The target is a DUF1311 domain-containing protein from Acinetobacter, possibly just one domain of it. The site is mostly helical, mixes charged and nonpolar side chains, and extends into the C-terminal tail.

Target sequence: MKKIVLLGICLASSLTFAAGQDTDACNELADLAAAVMQQRQDGVPLETQERIALEFEDESKALYEEIVQASYEQPIYRTDLVKQQSVEKIRKQYFELCMAAEKVH

Starting nanobody: QVQLVESGGGSVQAGGSLRLSCVASGDIFSIRLMGWFRQAPGKEREGVAALRTVSRITYYADSVKGRFTVSLDNAKNTVYLQMNSLKPEDTALYYCAAVGERLTSSGESVLADYWGQGTQVTVSA

Modelled complex:
Amino acid sequence: MKKIVLLGICLASSLTFAAGQDTDACNELADLAAAVMQQRQDGVPLETQERIALEFEDESKALYEEIVQASYEQPIYRTDLVKQQSVEKIRKQYFELCMAAEKVH
Amino acid sequence: QVQLVESGGGSVQAGGSLRLSCVASGDIFSIRLMGWFRQAPGKEREGVAALRTVSRITYYADSVKGRFTVSLDNAKNTVYLQMNSLKPEDTALYYCAAVGERLTSSGESVLADYWGQGTQVTVSA
């Protein structure tokens, strides 16, 4: 519920930012990746993510689908500790990938 | 470990075209981002173009938009830079770069940068 509203807002902002806000945009993308992995670990079925993806267009949709693929390739872990570690890992990964891509800007 | 080898550099007159190639080998399935940087004498290295390997989203420096195209051939593990309408300002050493997943000694997965040795592009007036 609340995470779906945040996802829509974050994607709309992150792809139009000026260079001086690159870190903020990359934090927003990382938060999106963390939210999708949290939903994976909470047992949200892939079909739900496919429906959410339809709310995005063009490059935002492709990026959302990439994040869903990366998250849903992982198992649903047994313990809360490992679940949280998987969320933090994908967040860090997407932040770093975003910052590397912004070096081209 | 990932190794990157560039080729296709050379000399061309302004208005000409070149295609650079970068062949990746080693742990190629770990690569998440591939791209091109360049460095002209006396200048800092700058990003030229990049491509996300999964979503295929591309990024371009403003100075090359509409003239350069980055693409990936997964079957050959090769990223290309098609450079059209070349200008003397494009003269530089061009580097292939990649970002990939790597396991640390403690078993954590982190991202690592990989670089080729560079290929020279010279554009004469």

Each chain is numbered sequentially, without antibody conventions. Every swap is in the nanobody, and the residues it contacts are the target's. Each variant is compared with the baseline, the best design so far. All structures and binding outcomes here are computed, not measured.

## Variant 1: R32H and I57V

In CDR1, Arg32 forms a salt bridge with Glu66, hydrogen-bonds to Gln93 and Tyr94, and touches Leu97. In CDR2, Ile57 lies against Glu59, Ala62 and Leu63. Predicted affinity falls sharply, with no reliable binding pose. Histidine may lack the reach and charge needed, but the swaps cannot be separated.

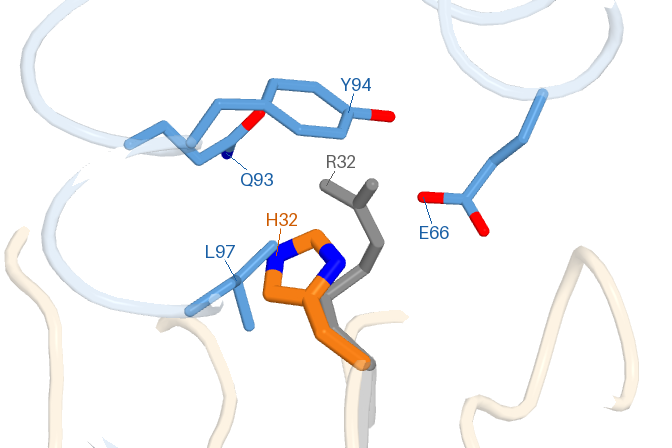
R32H (old side chain gray, new orange) overlaid on the baseline pose, with target Glu66, Gln93, Tyr94 and Leu97 in blue. These views use one predicted model apiece and draw its polar contacts as dashes; the text counts only contacts that most of the models share.

## Variant 2: L33M

Leu33 in CDR1 rests on Ala100 and Ala101. The swap is predicted to strengthen binding and joins the baseline. Methionine touches the same alanines, so the contacts leave the gain unexplained, though its flexibility may allow a closer fit.

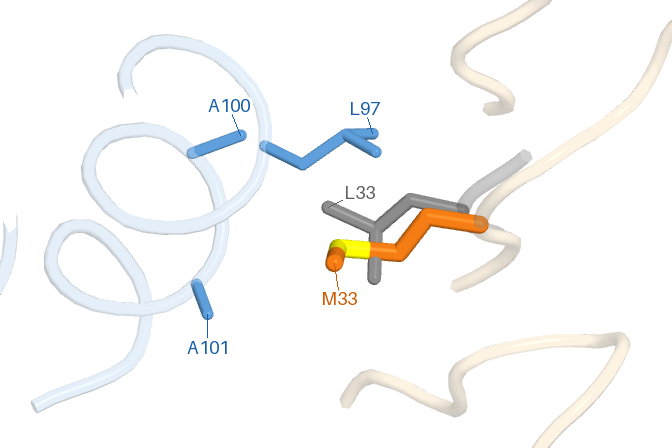
L33M beside target Leu97, Ala100 and Ala101.

## Variant 3: Y59N

Tyr59 in CDR2 covers Ala101 and Val104. Predicted affinity falls. Asparagine keeps only Val104, while binder Met33 shifts from Ala100 to Leu97. A short, polar side chain probably covers this nonpolar patch poorly.

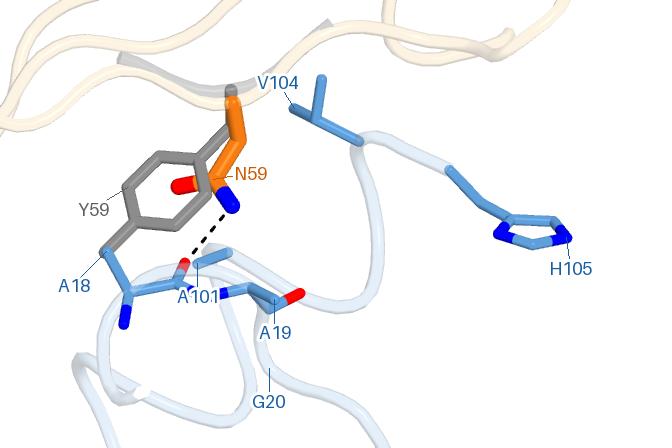
Y59N near target Ala101, Val104 and His105.

## Variant 4: R32H and V99L

In the current baseline, Arg32 touches only Leu97, and Val99 in CDR3 grazes Leu97 and Ala100. The pair is predicted to weaken binding greatly, and no convincing complex forms. Having appeared twice with this result, His32 is suspect, though it is never tested alone.

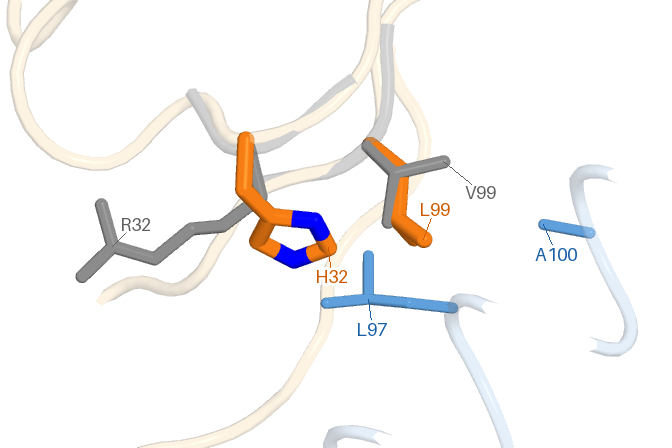
R32H and V99L overlaid on the baseline pose, near target Leu97 and Ala100.

## Variant 5: R32K and Y59K

Arg32 lies against Leu97, and Tyr59 against Ala101 and Val104. Predicted affinity rises, and both lysines are carried forward. Lys32 keeps Leu97. Lys59 still touches Val104, gains a salt bridge with Glu102, and hydrogen-bonds to the backbone of Gly20, Ala101 and Val104. Binder Met33 trades Ala100 for Leu97. The new polar bonds are a plausible cause, but either swap may contribute.

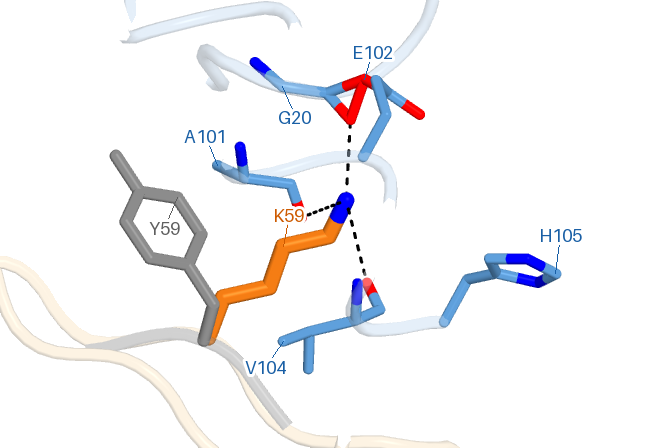
Y59K with target Gly20, Ala101, Glu102 and Val104.

## Variant 6: I57R and V99F

Ile57 contacts Glu59 and Leu63, while Val99 contacts Leu97. A large fall in predicted affinity follows. Arg57 touches only Glu59, without a salt bridge, and Phe99 moves to Ala100. Elsewhere contacts rearrange, including the loss of binder Phe37's contact with Lys103. The bulkier pair may displace the nanobody.

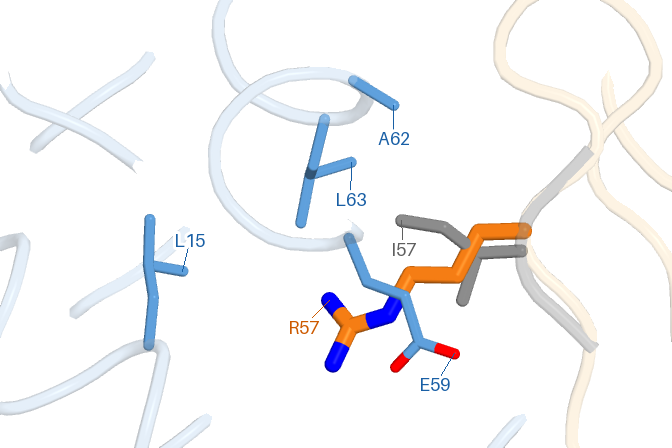
I57R near target Glu59, Ala62 and Leu63.

## Variant 7: S55I

Ser55 in CDR2 nestles against Ala62 and Glu66, hydrogen-bonding to Glu66 through both side chain and backbone. This single swap is predicted to weaken binding severely, leaving no dependable pose. Isoleucine has no hydroxyl to offer the carboxylate, and its bulk probably crowds the helix.

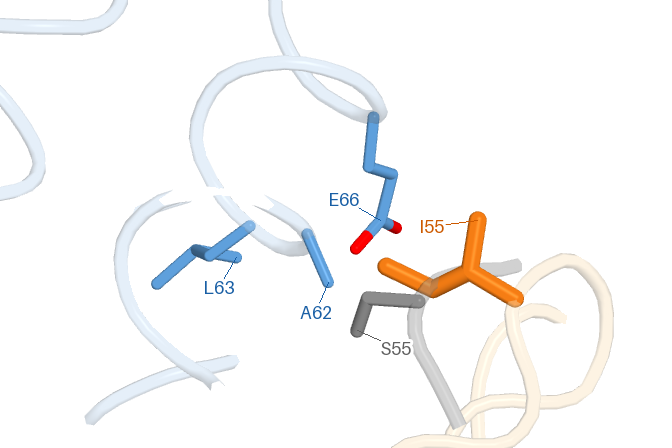
S55I with target Ala62, Leu63 and Glu66.

## Variant 8: V54R and S55I

Val54 in CDR2 leans on Glu66, next to Ser55 and its hydrogen bonds. Predicted affinity drops steeply, and the pose is again uncertain. S55I does this alone, so we learn only that Arg54 does not rescue it.

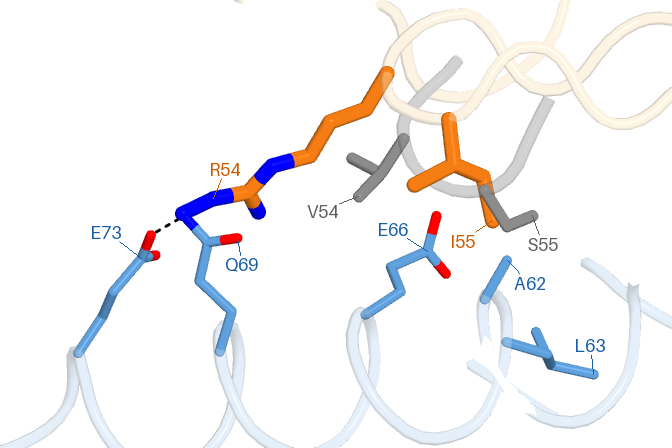
V54R and S55I near target Ala62, Glu66 and Gln69.

## Variant 9: L111I

Leu111 in CDR3 spans Gln93, Glu96 and Leu97. The swap is predicted to weaken binding. Isoleucine reaches all three, so the contacts offer no explanation. Branching nearer the backbone may fit less well.

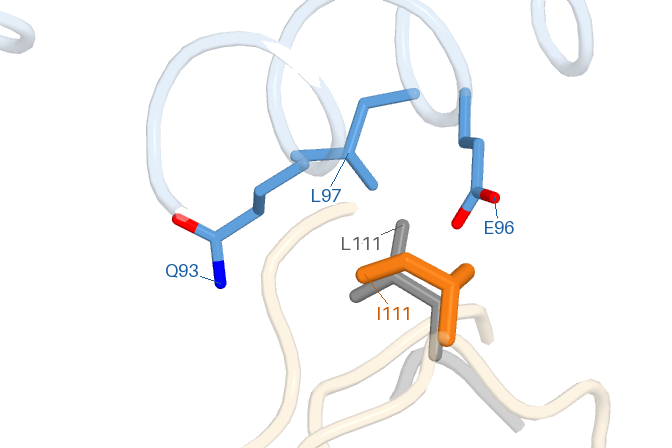
L111I against target Gln93, Glu96 and Leu97.

## Variant 10: R52M

Arg52 in CDR2 lies against Leu63 and forms a salt bridge with Glu66. Predicted affinity falls. Methionine loses both partners and touches Phe17 instead, while binder Lys59 loses its bond to Gly20. The missing positive charge beside Glu66 is the likely cost.

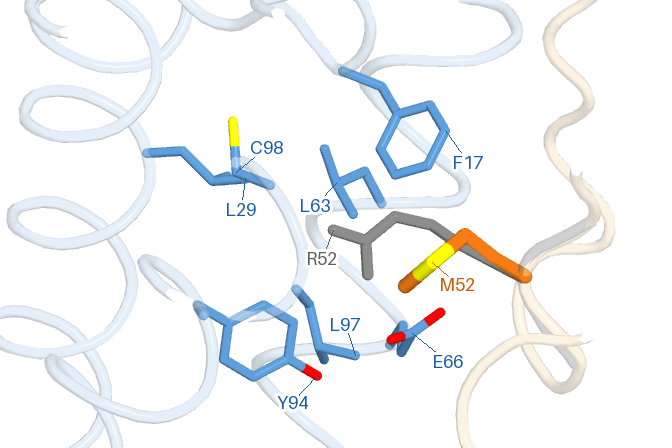
R52M with target Phe17, Leu63 and Glu66.

## Variant 11: A50V and V99I

Ala50 in CDR2 only brushes Val104, and Val99 touches Leu97. Together the swaps are predicted to strengthen binding, and both enter the baseline. Val50 sits against Ala101 and Val104, and Ile99 keeps Leu97, although binder Phe37 loses Lys103 and binder Leu111 loses Glu96. Slightly larger nonpolar side chains probably fill spare room, but neither earns the credit alone.

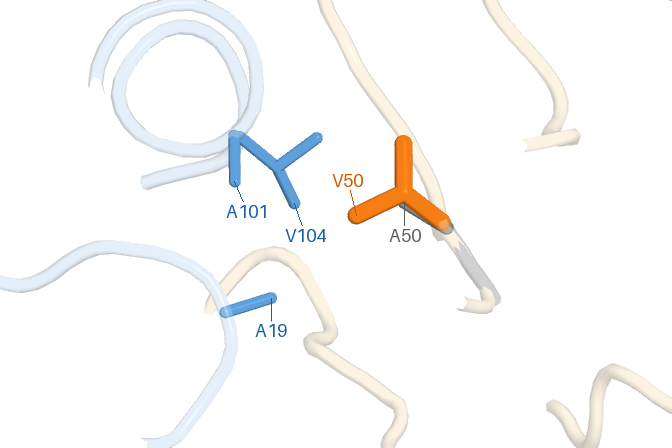
A50V beside target Ala101 and Val104.

## Variant 12: K59I

Lys59 now bridges to Glu102, touches Val104 and hydrogen-bonds to its backbone. With isoleucine, predicted affinity falls. The new residue contacts Ala101, Val104 and His105 but makes neither polar bond. Lysine's charged tip thus seems worth more here than extra nonpolar contact.

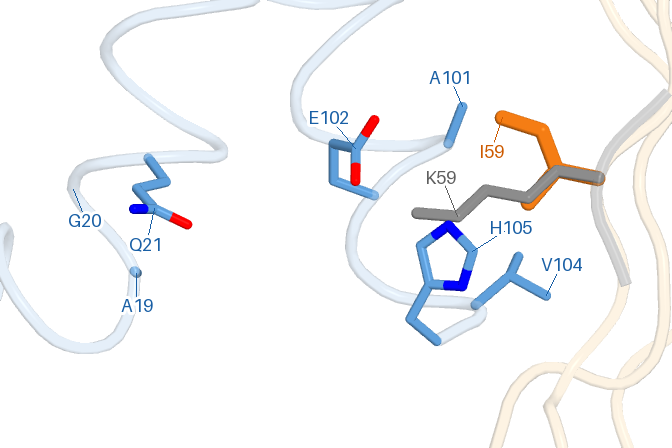
K59I near target Ala101, Glu102, Val104 and His105.

## Variant 13: M33A and L111Y

Met33 covers Leu97 and Ala101, and Leu111 covers Gln93 and Leu97. The pair is predicted to weaken binding drastically, with no credible pose. Alanine may leave a gap, tyrosine may crowd the helix, or both.

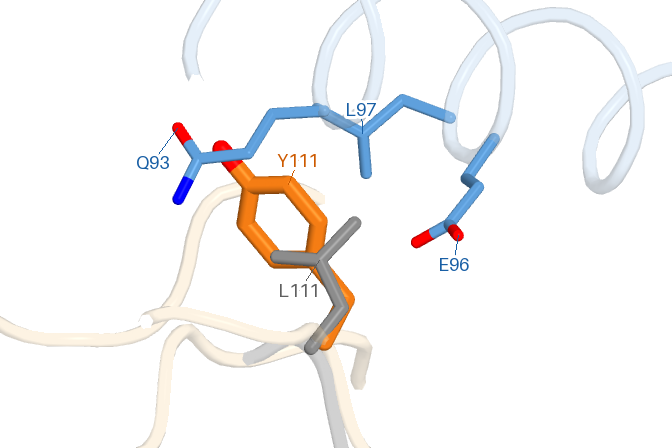
L111Y overlaid on the baseline pose, by target Gln93, Glu96 and Leu97.

## Variant 14: I57V and I99M

Ile57 touches Glu59 and Leu63, and Ile99 touches Leu97. Predicted affinity is about unchanged, so the baseline stays. Val57 loses Leu63, while Met99 and binder Met33 both add Ala100. The effects may be small or may cancel. That Val57 is tolerated here casts further suspicion on His32 in variant 1.

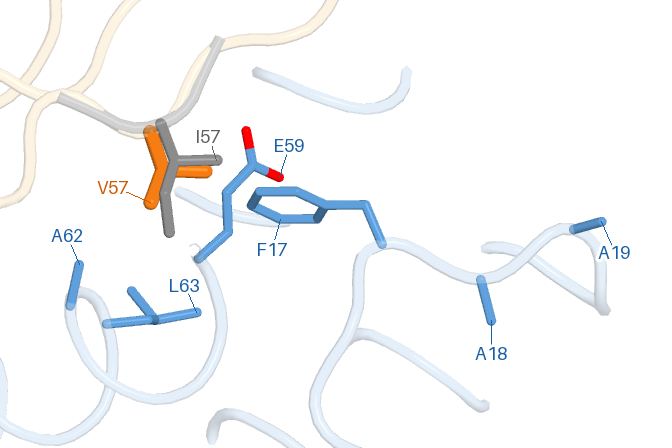
I57V near target Glu59, Ala62 and Leu63.

## Variant 15: R52D and L111N

Arg52 contacts Leu63 and pairs with Glu66, while Leu111 rests on Gln93 and Leu97. Predicted affinity plunges, and no trustworthy pose emerges. Aspartate would likely repel Glu66, and asparagine would cover Leu97 poorly, but their shares are unknown.

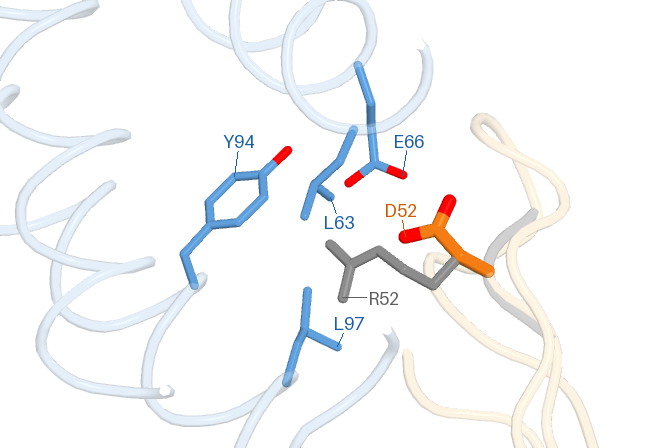
R52D overlaid on the baseline pose, with target Leu63, Glu66, Tyr94 and Leu97.

## Variant 16: R52W and S55M

Arg52 and Ser55 both bond to Glu66, and touch Leu63 and Ala62 respectively. Replacing them is predicted to weaken binding greatly. Trp52 contacts Leu63, Glu66, Tyr94 and Leu97, and Met55 contacts Ala62, Glu65 and Glu66. Despite the wider packing, Glu66 loses these polar partners, and covering an unpaired charge is probably costly.

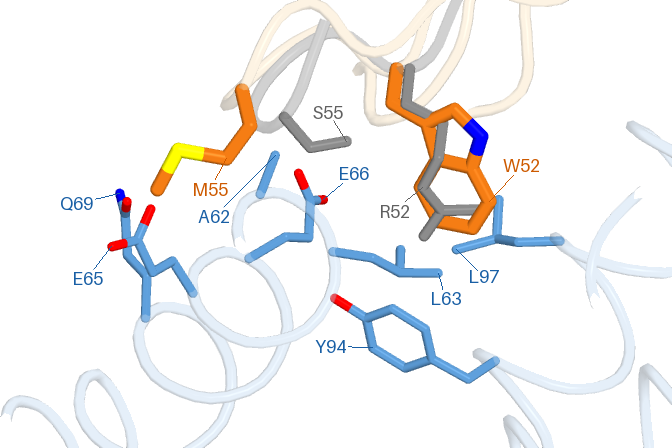
R52W and S55M with target Ala62, Leu63, Glu66, Tyr94 and Leu97.

## What the target asks of a binder

The best design is variant 11, carrying R32K, L33M, A50V, Y59K and V99I. Its predicted affinity is far higher than the starting nanobody's, and its interface is modelled with confidence.

Final sequence: QVQLVESGGGSVQAGGSLRLSCVASGDIFSIKMMGWFRQAPGKEREGVAVLRTVSRITKYADSVKGRFTVSLDNAKNTVYLQMNSLKPEDTALYYCAAIGERLTSSGESVLADYWGQGTQVTVSA

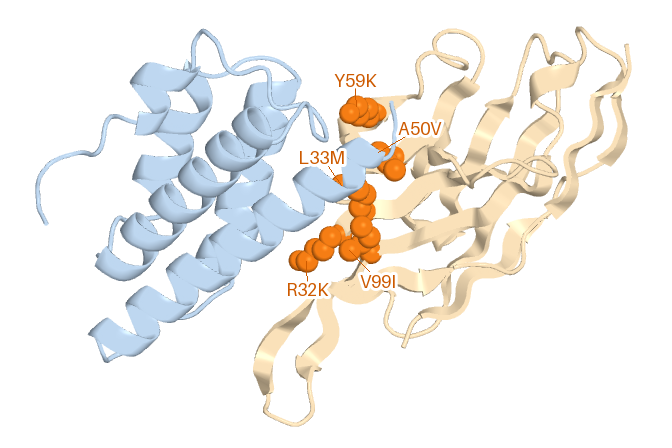
The final complex, with the target pale blue, the binder pale orange and the changed side chains as orange spheres.

The predictions favor polar partners for the target's glutamates: binder Arg52 and a small, hydrogen-bonding Ser55 for Glu66, and Lys59 for Glu102 and the nearby backbone. Binder Glu101, never varied, also bonds to target Lys89 and Gln93.

Around target Leu97, Ala101 and Val104, they favor medium-sized nonpolar side chains: Met33, Val50, Ile99 and Leu111, with leucine preferred to its isomer at 111. Binder position 32 accepts long, basic arginine or lysine, and position 57 appears to accept isoleucine or valine.

The predictions argue against removing the charge at binder position 52, placing a bulky nonpolar residue at 55, or using asparagine or isoleucine at 59. Histidine at 32 and aromatic rings at 99 or 111 also look risky, though these were tried only alongside other swaps.